# Side-chain swaps in a minibinder against cytidylate kinase

The target was bacterial cytidylate kinase.

Target sequence: MNKNEKFVITINREVGSGGRTVGRKLAEKLGVKYCDKSVINGLTQRFGLSVEKIEEIKAQKKTWWNEITTYYNTLVNSASLPMEAEVKLDNASLFETEKRILLELAEQTSCVVAGRTGFMVFRDHPNRINVFIQASTAHRIQRIMRRQNVNEQEARNIIAQLDASRETYIKKFEDTSRYDTRNYQLVISMDGLTEDDAVDIILDYINRTSK

Starting binder sequence: GEIIKKGDLEVEIINENRVIIRFEGKEYLFVAKKEEKRELLRKLIEFLLKLKSPDSKEALIDHMIEVIHEDAD

The predicted pose of the binder on its target:
């Protein structure tokens, strides 16, 4: 990787590993843009739908499309920014919108991207590092129980459904698994580590592989 | 404990913080601890119940799983 050129670091993770915290702290240490689902959702709203077009559709007919479009804007954030283009409610269209936004961001600035899709979006980027953050089942259960105030069985259910959902999502677009280690330059297990420890490991990897 | 059945969807309201959605033989647990997330979940469920296409229902459920539980990461 060349630190003197625009670069991308992607952080994929298992739920309850702390991977989003690692990504945010890494971006702070590097002095670069941090992007996760919240930022992408806000940008998707800006690119997804024109407020003027939505109003026009509502005035002509009441349809499920109106409700989808309006509710999607509410989902993305309180900002409710005007949208330029139509967003279909299906996984392929949502992924293509997300991909476009991420690629445009990476052309403008160095960034850390936390999320389930970054390793795919930036696979062919010449100046990228893909990282996967994982942890033992016990570590993940305890973290989720604390953060969501749930019992152990509920934490296990959340883990199972998110693991399955994230894997199924990837397979809709590529013939790979998020657990295929060949997708990443670095895989970190959080057992026995703090988030700051993981950031230091990633920084050391960057320094040793930089020209 | 309310259960709402509509076509291929079943929504079981366990309590104010917990909802189970059943669709295509799968069961999805949603936990919303913050008031903001509870309101969002309620609105998303109302929207889900109006959808007709299985593909749209699947996409919305996938989105709900990520959005409602994003703080668990």
């Amino acid at each position: 990787m060349n630190k003197n050129e625009k670069f991308v670091i992607t952080i994929n993770r298992e739920v309850g590993s702390g991977g989003r915290t690692v990504g945010r702290k890494l971006a702070e240490k590097l002095g670069v843009k941090y992007c996760d689902k919240s930022v992408i959702n806000g940008l998707t709203q800006r690119f997804g739908l024109s407020v003027e077009k939505i109003e026009e559709i509502k005035a002509q007919k009441k349809t499920w499309w109106n409700e989808i479009t309006t509710y999607y804007n509410t989902l993305v954030n309180s900002a409710s920014l005007p949208m330029e283009a139509e967003v279909k409610l299906d996984n392929a269209s949502l992924f293509e919108t997300e991909k476009r936004i991420l690629l445009e961001l990476a052309e403008q600035t160095s960034c850390v991207v936390a999320g389930r899709t970054g390793f795919m979006v930036f696979r062919d980027h010449p100046n990228r590092i893909n990282v996967f953050i994982q942890a033992s089942t016990a570590h993940r259960i305890q973290r989720i129980m604390r953060r969501q105030n749930v019992n152990e069985q509920e934490a296990r259910n959340i883990i199972a459904q998110l693991d399955a959902s994230r894997e199924t999502y990837i397979k809709k677009f590529e013939d790979t698994s998020r657990y295929d280690t060949r997708n990443y330059q670095l895989v970190i297990s959080m057992d026995g580590l703090t988030e700051d420890d993981a950031v230091d490991i990633i920084l050391d990897y960057i320094n040793r592989t930089s020209k | 404990g309310e259960i709402i059945k509509k076509g291929d969807l079943e929504v079981e309201i366990i309590n104010e913080n917990r909802v189970i959605i059943r669709f295509e033989g799968k069961e999805y647990l949603f936990v919303a601890k913050k008031e903001e997330k509870r309101e969002l979940l309620r609105k998303l469920i109302e929207f889900l119940l109006k959808l007709k296409s299985p593909d749209s229902k699947e996409a919305l459920i996938d989105h709900m799983i990520e959005v409602i539980h994003e703080d668990a990461d």

All structures and binding outcomes described here were predicted by computation, and none was measured.

## The binder's strands and an adjoining loop

Trial 1 made the swap Lys33Asn in a binder loop, where lysine had hydrogen-bonded to the backbone of target Arg147 and rested against Gln148 and Asn149. Predicted binding improved, and this variant became the running best. The asparagine bonded to the backbone of target Gln148 instead. A short amide may suit this spot because it reaches the backbone without bringing a flexible, positive side chain near an arginine.

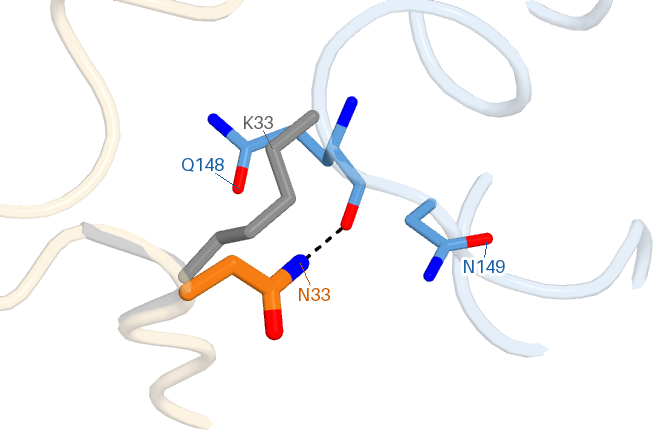
Lys33Asn beside target Gln148 and Asn149, with the old side chain in gray, the new one in orange and target residues in blue. The close-ups each come from a single predicted structure, whose polar contacts are dashed; a bond that most other predictions lack is treated as absent in the text.

Trial 2, Arg18Met, replaced a residue on the binder's third strand that formed a salt bridge with target Glu154. Predicted binding was essentially unchanged, so arginine stayed. Methionine still lay against Glu154 without pairing with its charge, which suggests that the salt bridge offered little net benefit.

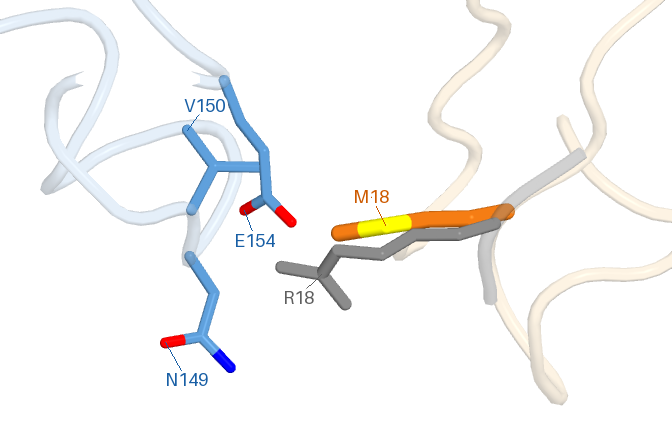
Arg18Met near target Asn149, Val150 and Glu154.

In trial 3, Glu2Thr altered a first-strand residue that had no consistent contact with the target. The variant ranked about level with the running best and was set aside. Threonine touched target Thr69, but this small added contact apparently counted for little.

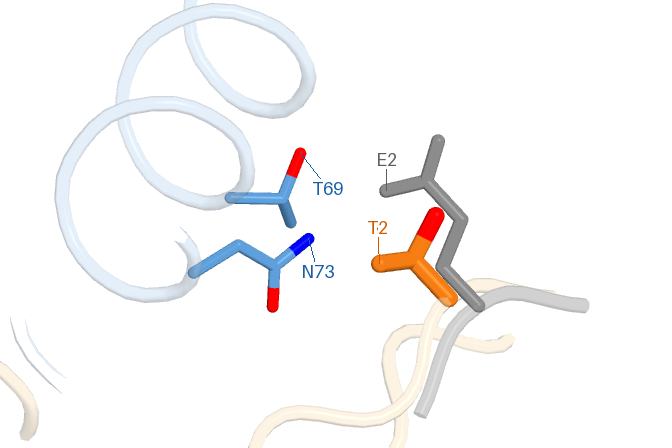
Glu2Thr with target Thr69 and Asn73.

## Around target Gln161, Leu162 and Arg166

Trial 4 introduced Ile65Leu in the binder's second helix, where isoleucine had leaned on target Leu162. The modelled interface improved, and the swap joined Asn33 in the running best. The binder shifted, bringing its Leu65 against target Gln161 and its His69 against target Gln148. Leucine branches farther from the backbone than isoleucine and generally fits helices better, so it may have allowed a more comfortable seating.

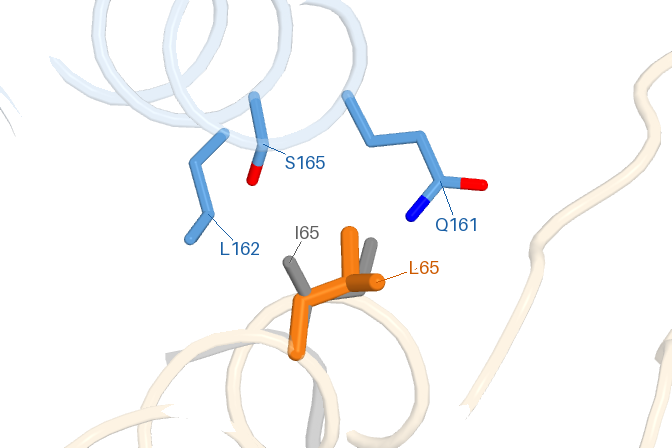
Ile65Leu beside target Gln161, Leu162 and Ser165.

Trial 5 tested Leu29Phe on the binder's fourth strand. The leucine had touched target Glu154 and Asn157, while its backbone hydrogen-bonded to Gln161. The swap was computed to be neutral and was not kept. Phenylalanine traded Asn157 for target Ile158 and preserved the other interactions, probably an even exchange at a position held partly through its backbone.

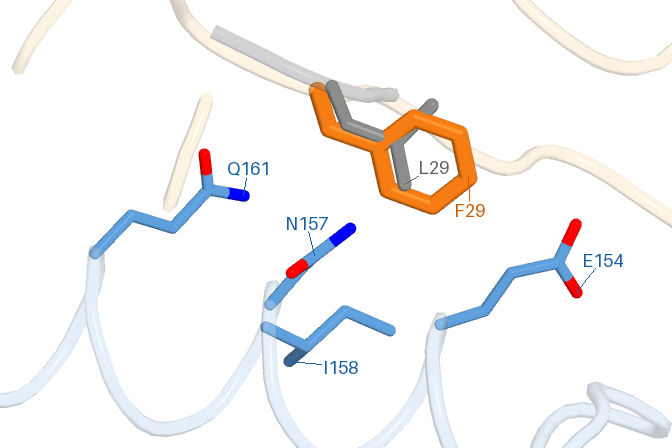
Leu29Phe among target Glu154, Asn157, Ile158 and Gln161.

Glu66Lys, in trial 6, reversed a charge on the second helix, where glutamate had formed salt bridges with target Arg116 and Arg166 and touched Leu162. Predicted binding was far weaker, and glutamate was retained. The binder moved, and the lysine only grazed target Ser38 and Leu162. The likely cause was that attraction to the arginines had given way to repulsion.

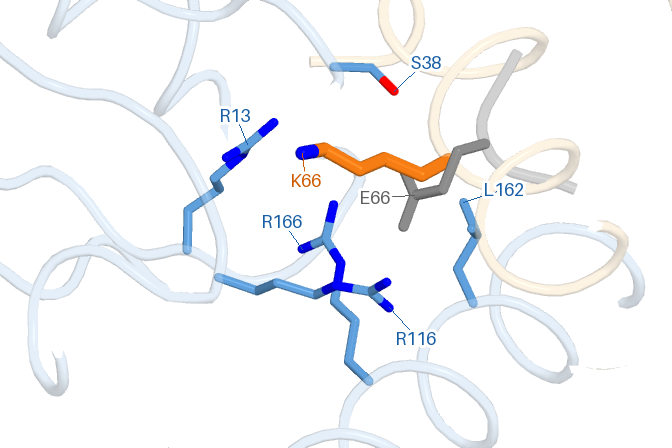
Glu66Lys with target Ser38, Arg116, Leu162 and Arg166.

Trial 7, Leu65Glu, put an acid in place of the helix leucine that rested on target Gln161. The ranking hardly moved, and leucine stayed. Glutamate lay against target Leu162 and hydrogen-bonded to Ser165. Meanwhile, binder Asp62 exchanged its hydrogen bonds to target Asn91 and Ser165 for a salt bridge with Arg116, so gains and losses may have cancelled.

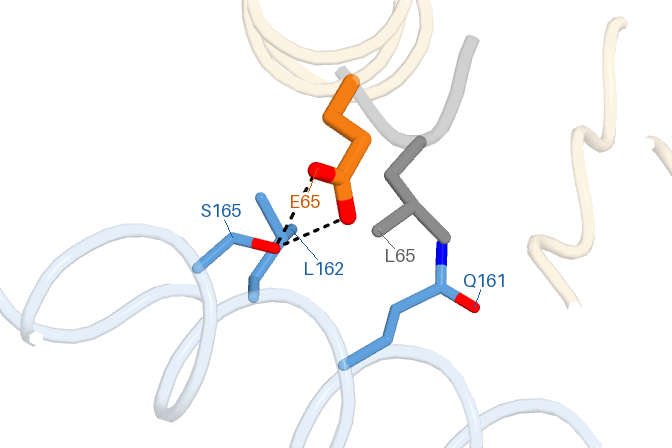
Leu65Glu next to target Gln161, Leu162 and Ser165.

In trial 8, Glu66Asp shortened the binder acid that spanned target Arg116 and Arg166. This variant ranked worse and was dropped. Aspartate held only the bridge to Arg166, and the binder shifted so that its Glu70 came close to the like charge of target Asp36. Negative charge alone therefore seemed insufficient without the reach of glutamate's extra methylene.

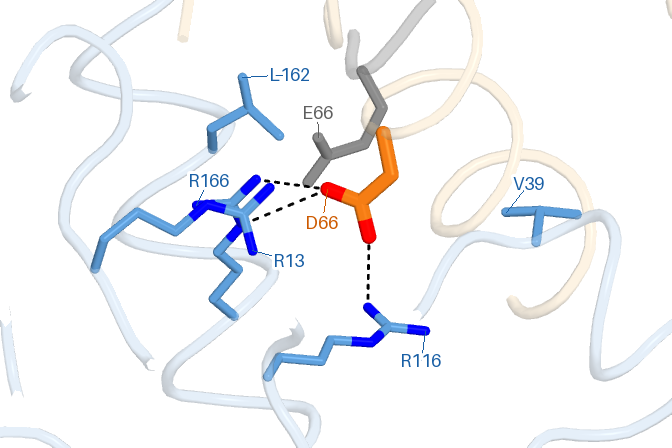
Glu66Asp near target Arg116, Leu162 and Arg166.

Trial 9 placed a large aromatic ring on the second helix with Leu65Trp, at the contact with target Gln161. The modelled interface deteriorated sharply, leaving the running best as it was. Tryptophan reached target Val15, Ile158 and Leu162, but binder Glu66 lost its bridge to target Arg116, and binder Asn33 lost a bond to the backbone of target Asn149. Accommodating the ring may have cost more elsewhere than it gained locally.

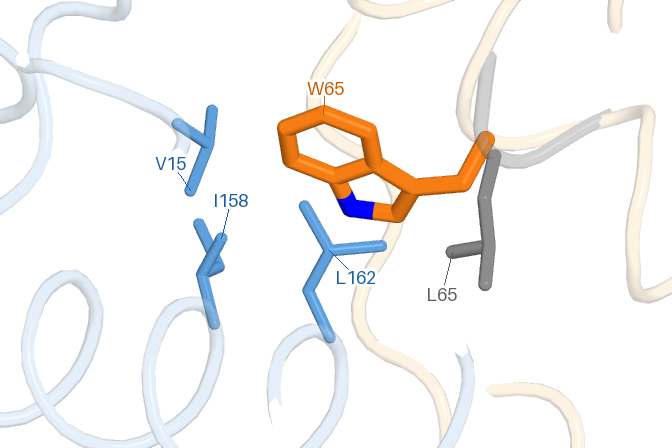
Leu65Trp with target Val15, Ile158 and Leu162.

Trial 10, Glu66His, exchanged the binder's partner for target Arg116 and Arg166 for a mostly neutral ring. Predicted binding was reduced, so the swap was discarded. Histidine stayed against target Leu162 and Arg166 but formed no salt bridge. Binder Asp62 paired with Arg116 in the shifted complex, apparently without making up for the missing glutamate.

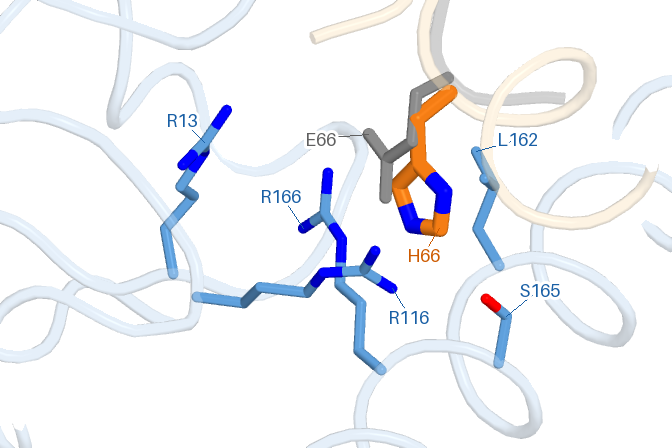
Glu66His beside target Arg116, Leu162 and Arg166.

## The first helix and the loop after it

Trial 11 trimmed a side chain on the binder's first helix with Phe47Val. The ring had touched target Leu89 and the target's own Phe47. Predicted binding stayed about the same, and phenylalanine was kept. Valine made no lasting contact with the target, implying that the ring's hydrophobic contacts contributed little.

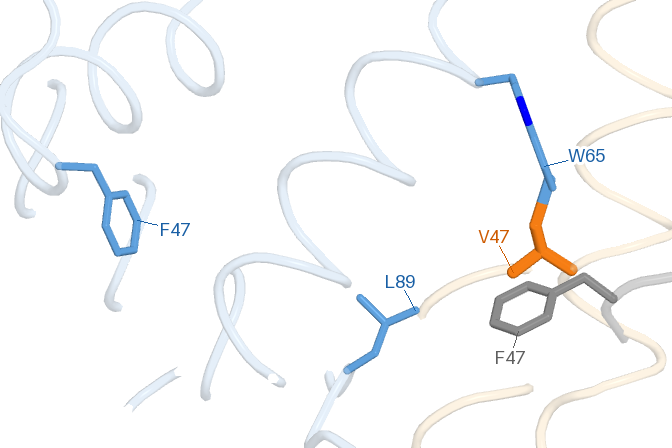
Binder swap Phe47Val with target Phe47, Trp65 and Leu89.

In trial 12, Lys52His changed a binder loop residue whose backbone hydrogen-bonded to target Glu86. It ranked alongside the running best and was not carried forward. The binder shifted and histidine met target Ser80 and Leu81, while the bond to Glu86 survived. That bond did not involve the binder's side chain, which may explain the tolerance.

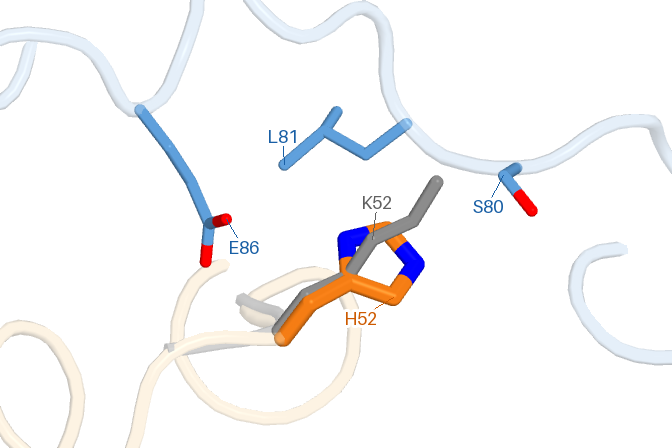
Lys52His near target Ser80, Leu81 and Glu86.

## Along the binder's helices

Trial 13, Asp71Gly, removed a side chain near the end of the second helix, at a residue bonded through its backbone to target Arg147. The computed effect was negligible, and aspartate remained. Glycine kept that hydrogen bond. Nearby, binder Asp73 gave up interactions with target Arg13 and Arg143 for new ones with Gly18 and the Arg20 backbone, seemingly an arrangement of similar worth.

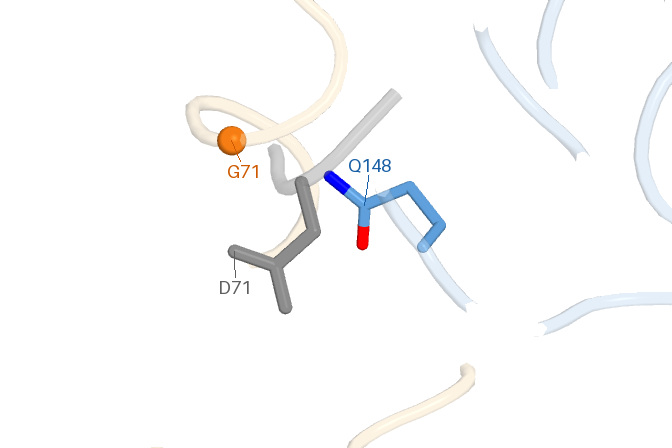
Asp71Gly beside target Gln148.

Trial 14 made Ala59Leu early in the second helix, where alanine had nestled against target Asp90 and Asn91. The swap was computed to be unfavorable and was left behind. Leucine added contacts with target Leu89 and Leu94, but the binder moved, parting its Glu58 from target Lys172 and breaking the bond from its Asp62 to target Asn91. A small residue probably let the helix sit close enough for those polar pairings.

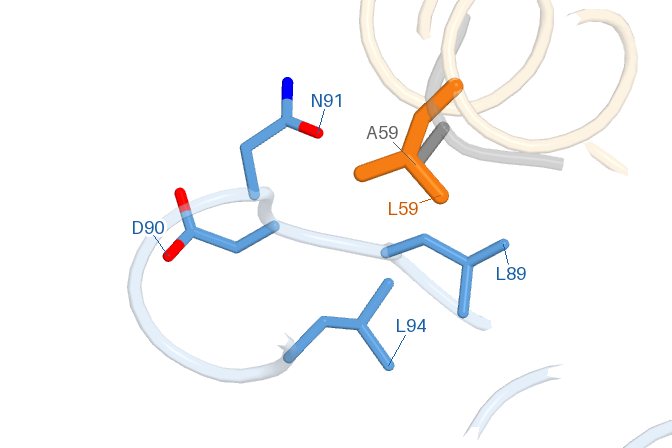
Ala59Leu among target Leu89, Asp90, Asn91 and Leu94.

Glu39Asp, in trial 15, shortened a first-helix acid that had no stable partner on the target. Predicted binding was effectively unchanged, and the running best stood. Aspartate found no partner either, consistent with a position outside the interface.

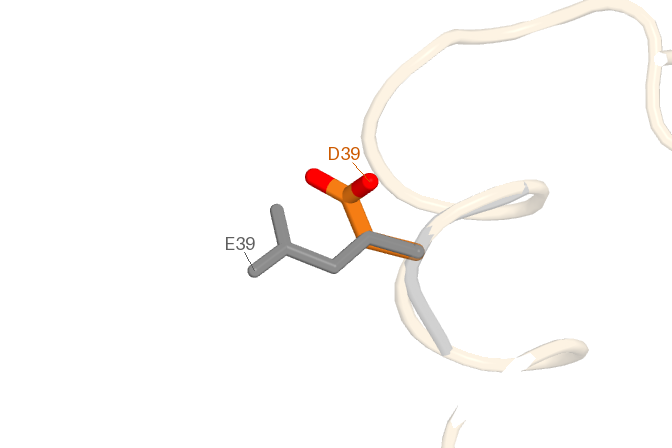
Glu39Asp, with no target residue close enough to be drawn.

Trial 16 returned to the second-helix leucine lying against target Gln161, with Leu65Phe. The variant ranked far worse and was rejected. The ring touched target Gln161 and Leu162, but the binder was displaced, losing hydrogen bonds from its Asp62 to target Ser165 and from its Glu70 backbone to target Arg20. Since tryptophan had also fared badly while glutamate was tolerated, rigid bulk was the likely problem.

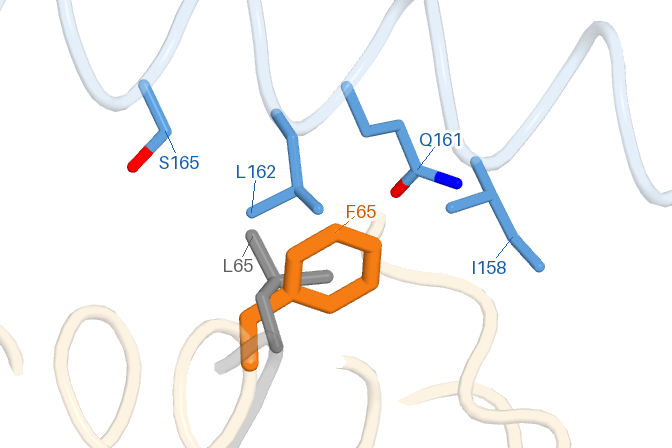
Leu65Phe with target Ile158, Gln161, Leu162 and Ser165.

In trial 17, His69Arg changed the residue a turn farther along that helix, whose ring had sat against target Gln148 and Ile158. Predicted binding was greatly reduced, and the swap was not adopted. Arginine hydrogen-bonded to target Gln161 and the Ile158 backbone, but it left Gln148, and in the shifted complex binder Leu65 lost touch with Gln161. The long, charged chain may have satisfied its own bonding needs at its neighbors' expense.

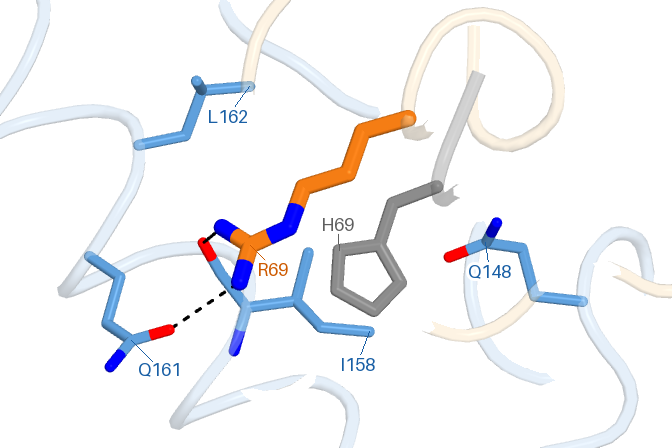
His69Arg near target Gln148, Ile158, Gln161 and Leu162.

Trial 18, His69Tyr, put a larger ring at the same contact with target Gln148 and Ile158. Predicted binding was stronger, and the variant became the running best. Tyrosine preserved those contacts and added target Leu162, plausibly covering the hydrophobic patch more fully. Binder Asp73 also gained backbone hydrogen bonds to target Gly16, Ser17 and Gly18, while losing its bridge to Arg13 and its backbone bond to Arg143, so some of the benefit may have been indirect.

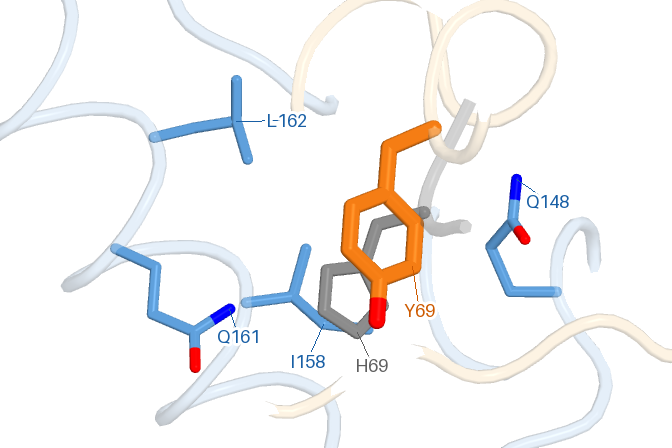
His69Tyr near target Gln148, Ile158, Gln161 and Leu162.

## The interface as a whole

The best design overall carried Lys33Asn/Ile65Leu/His69Tyr. It ranked far better than the start, and its interface was predicted with confidence.

Final binder sequence: GEIIKKGDLEVEIINENRVIIRFEGKEYLFVANKEEKRELLRKLIEFLLKLKSPDSKEALIDHMLEVIYEDAD

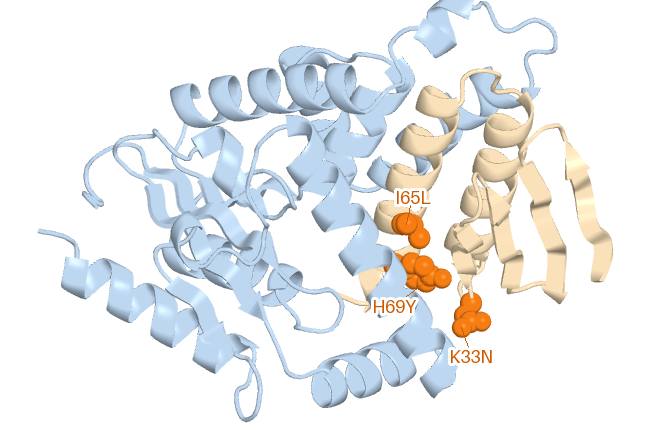
The final complex, with the target in pale blue, the binder in pale orange and the side chains of binder Asn33, Leu65 and Tyr69 as orange spheres.

The predictions favored an interface carried mainly by the binder's second helix. Position 66 did best with glutamate, which had both the charge and the length for the target's arginines, although only its bridge to Arg166 persisted in the final model. Position 69 favored tyrosine's uncharged ring against target Gln148, Ile158 and Leu162. Position 65 suited a medium-sized chain unbranched near the backbone, either leucine or glutamate, and position 59 preferred alanine to leucine. Outside that helix, the short amide of binder Asn33 suited the backbone of target Gln148 and Asn149.

Binder positions 2, 18, 29, 39, 47, 52 and 71 each tolerated the swap tried. Binder Asp62 and the terminal Asp73 made polar contacts in the final model, but neither was varied, so their importance remained untested.

The models disfavored aromatic bulk at binder position 65, a larger side chain at 59, arginine at 69, and a shortened, neutral or positive residue at 66. Several of these swaps made new local contacts while disturbing others along the interface. The predictions favored added contact only where the second helix could still sit comfortably against the target.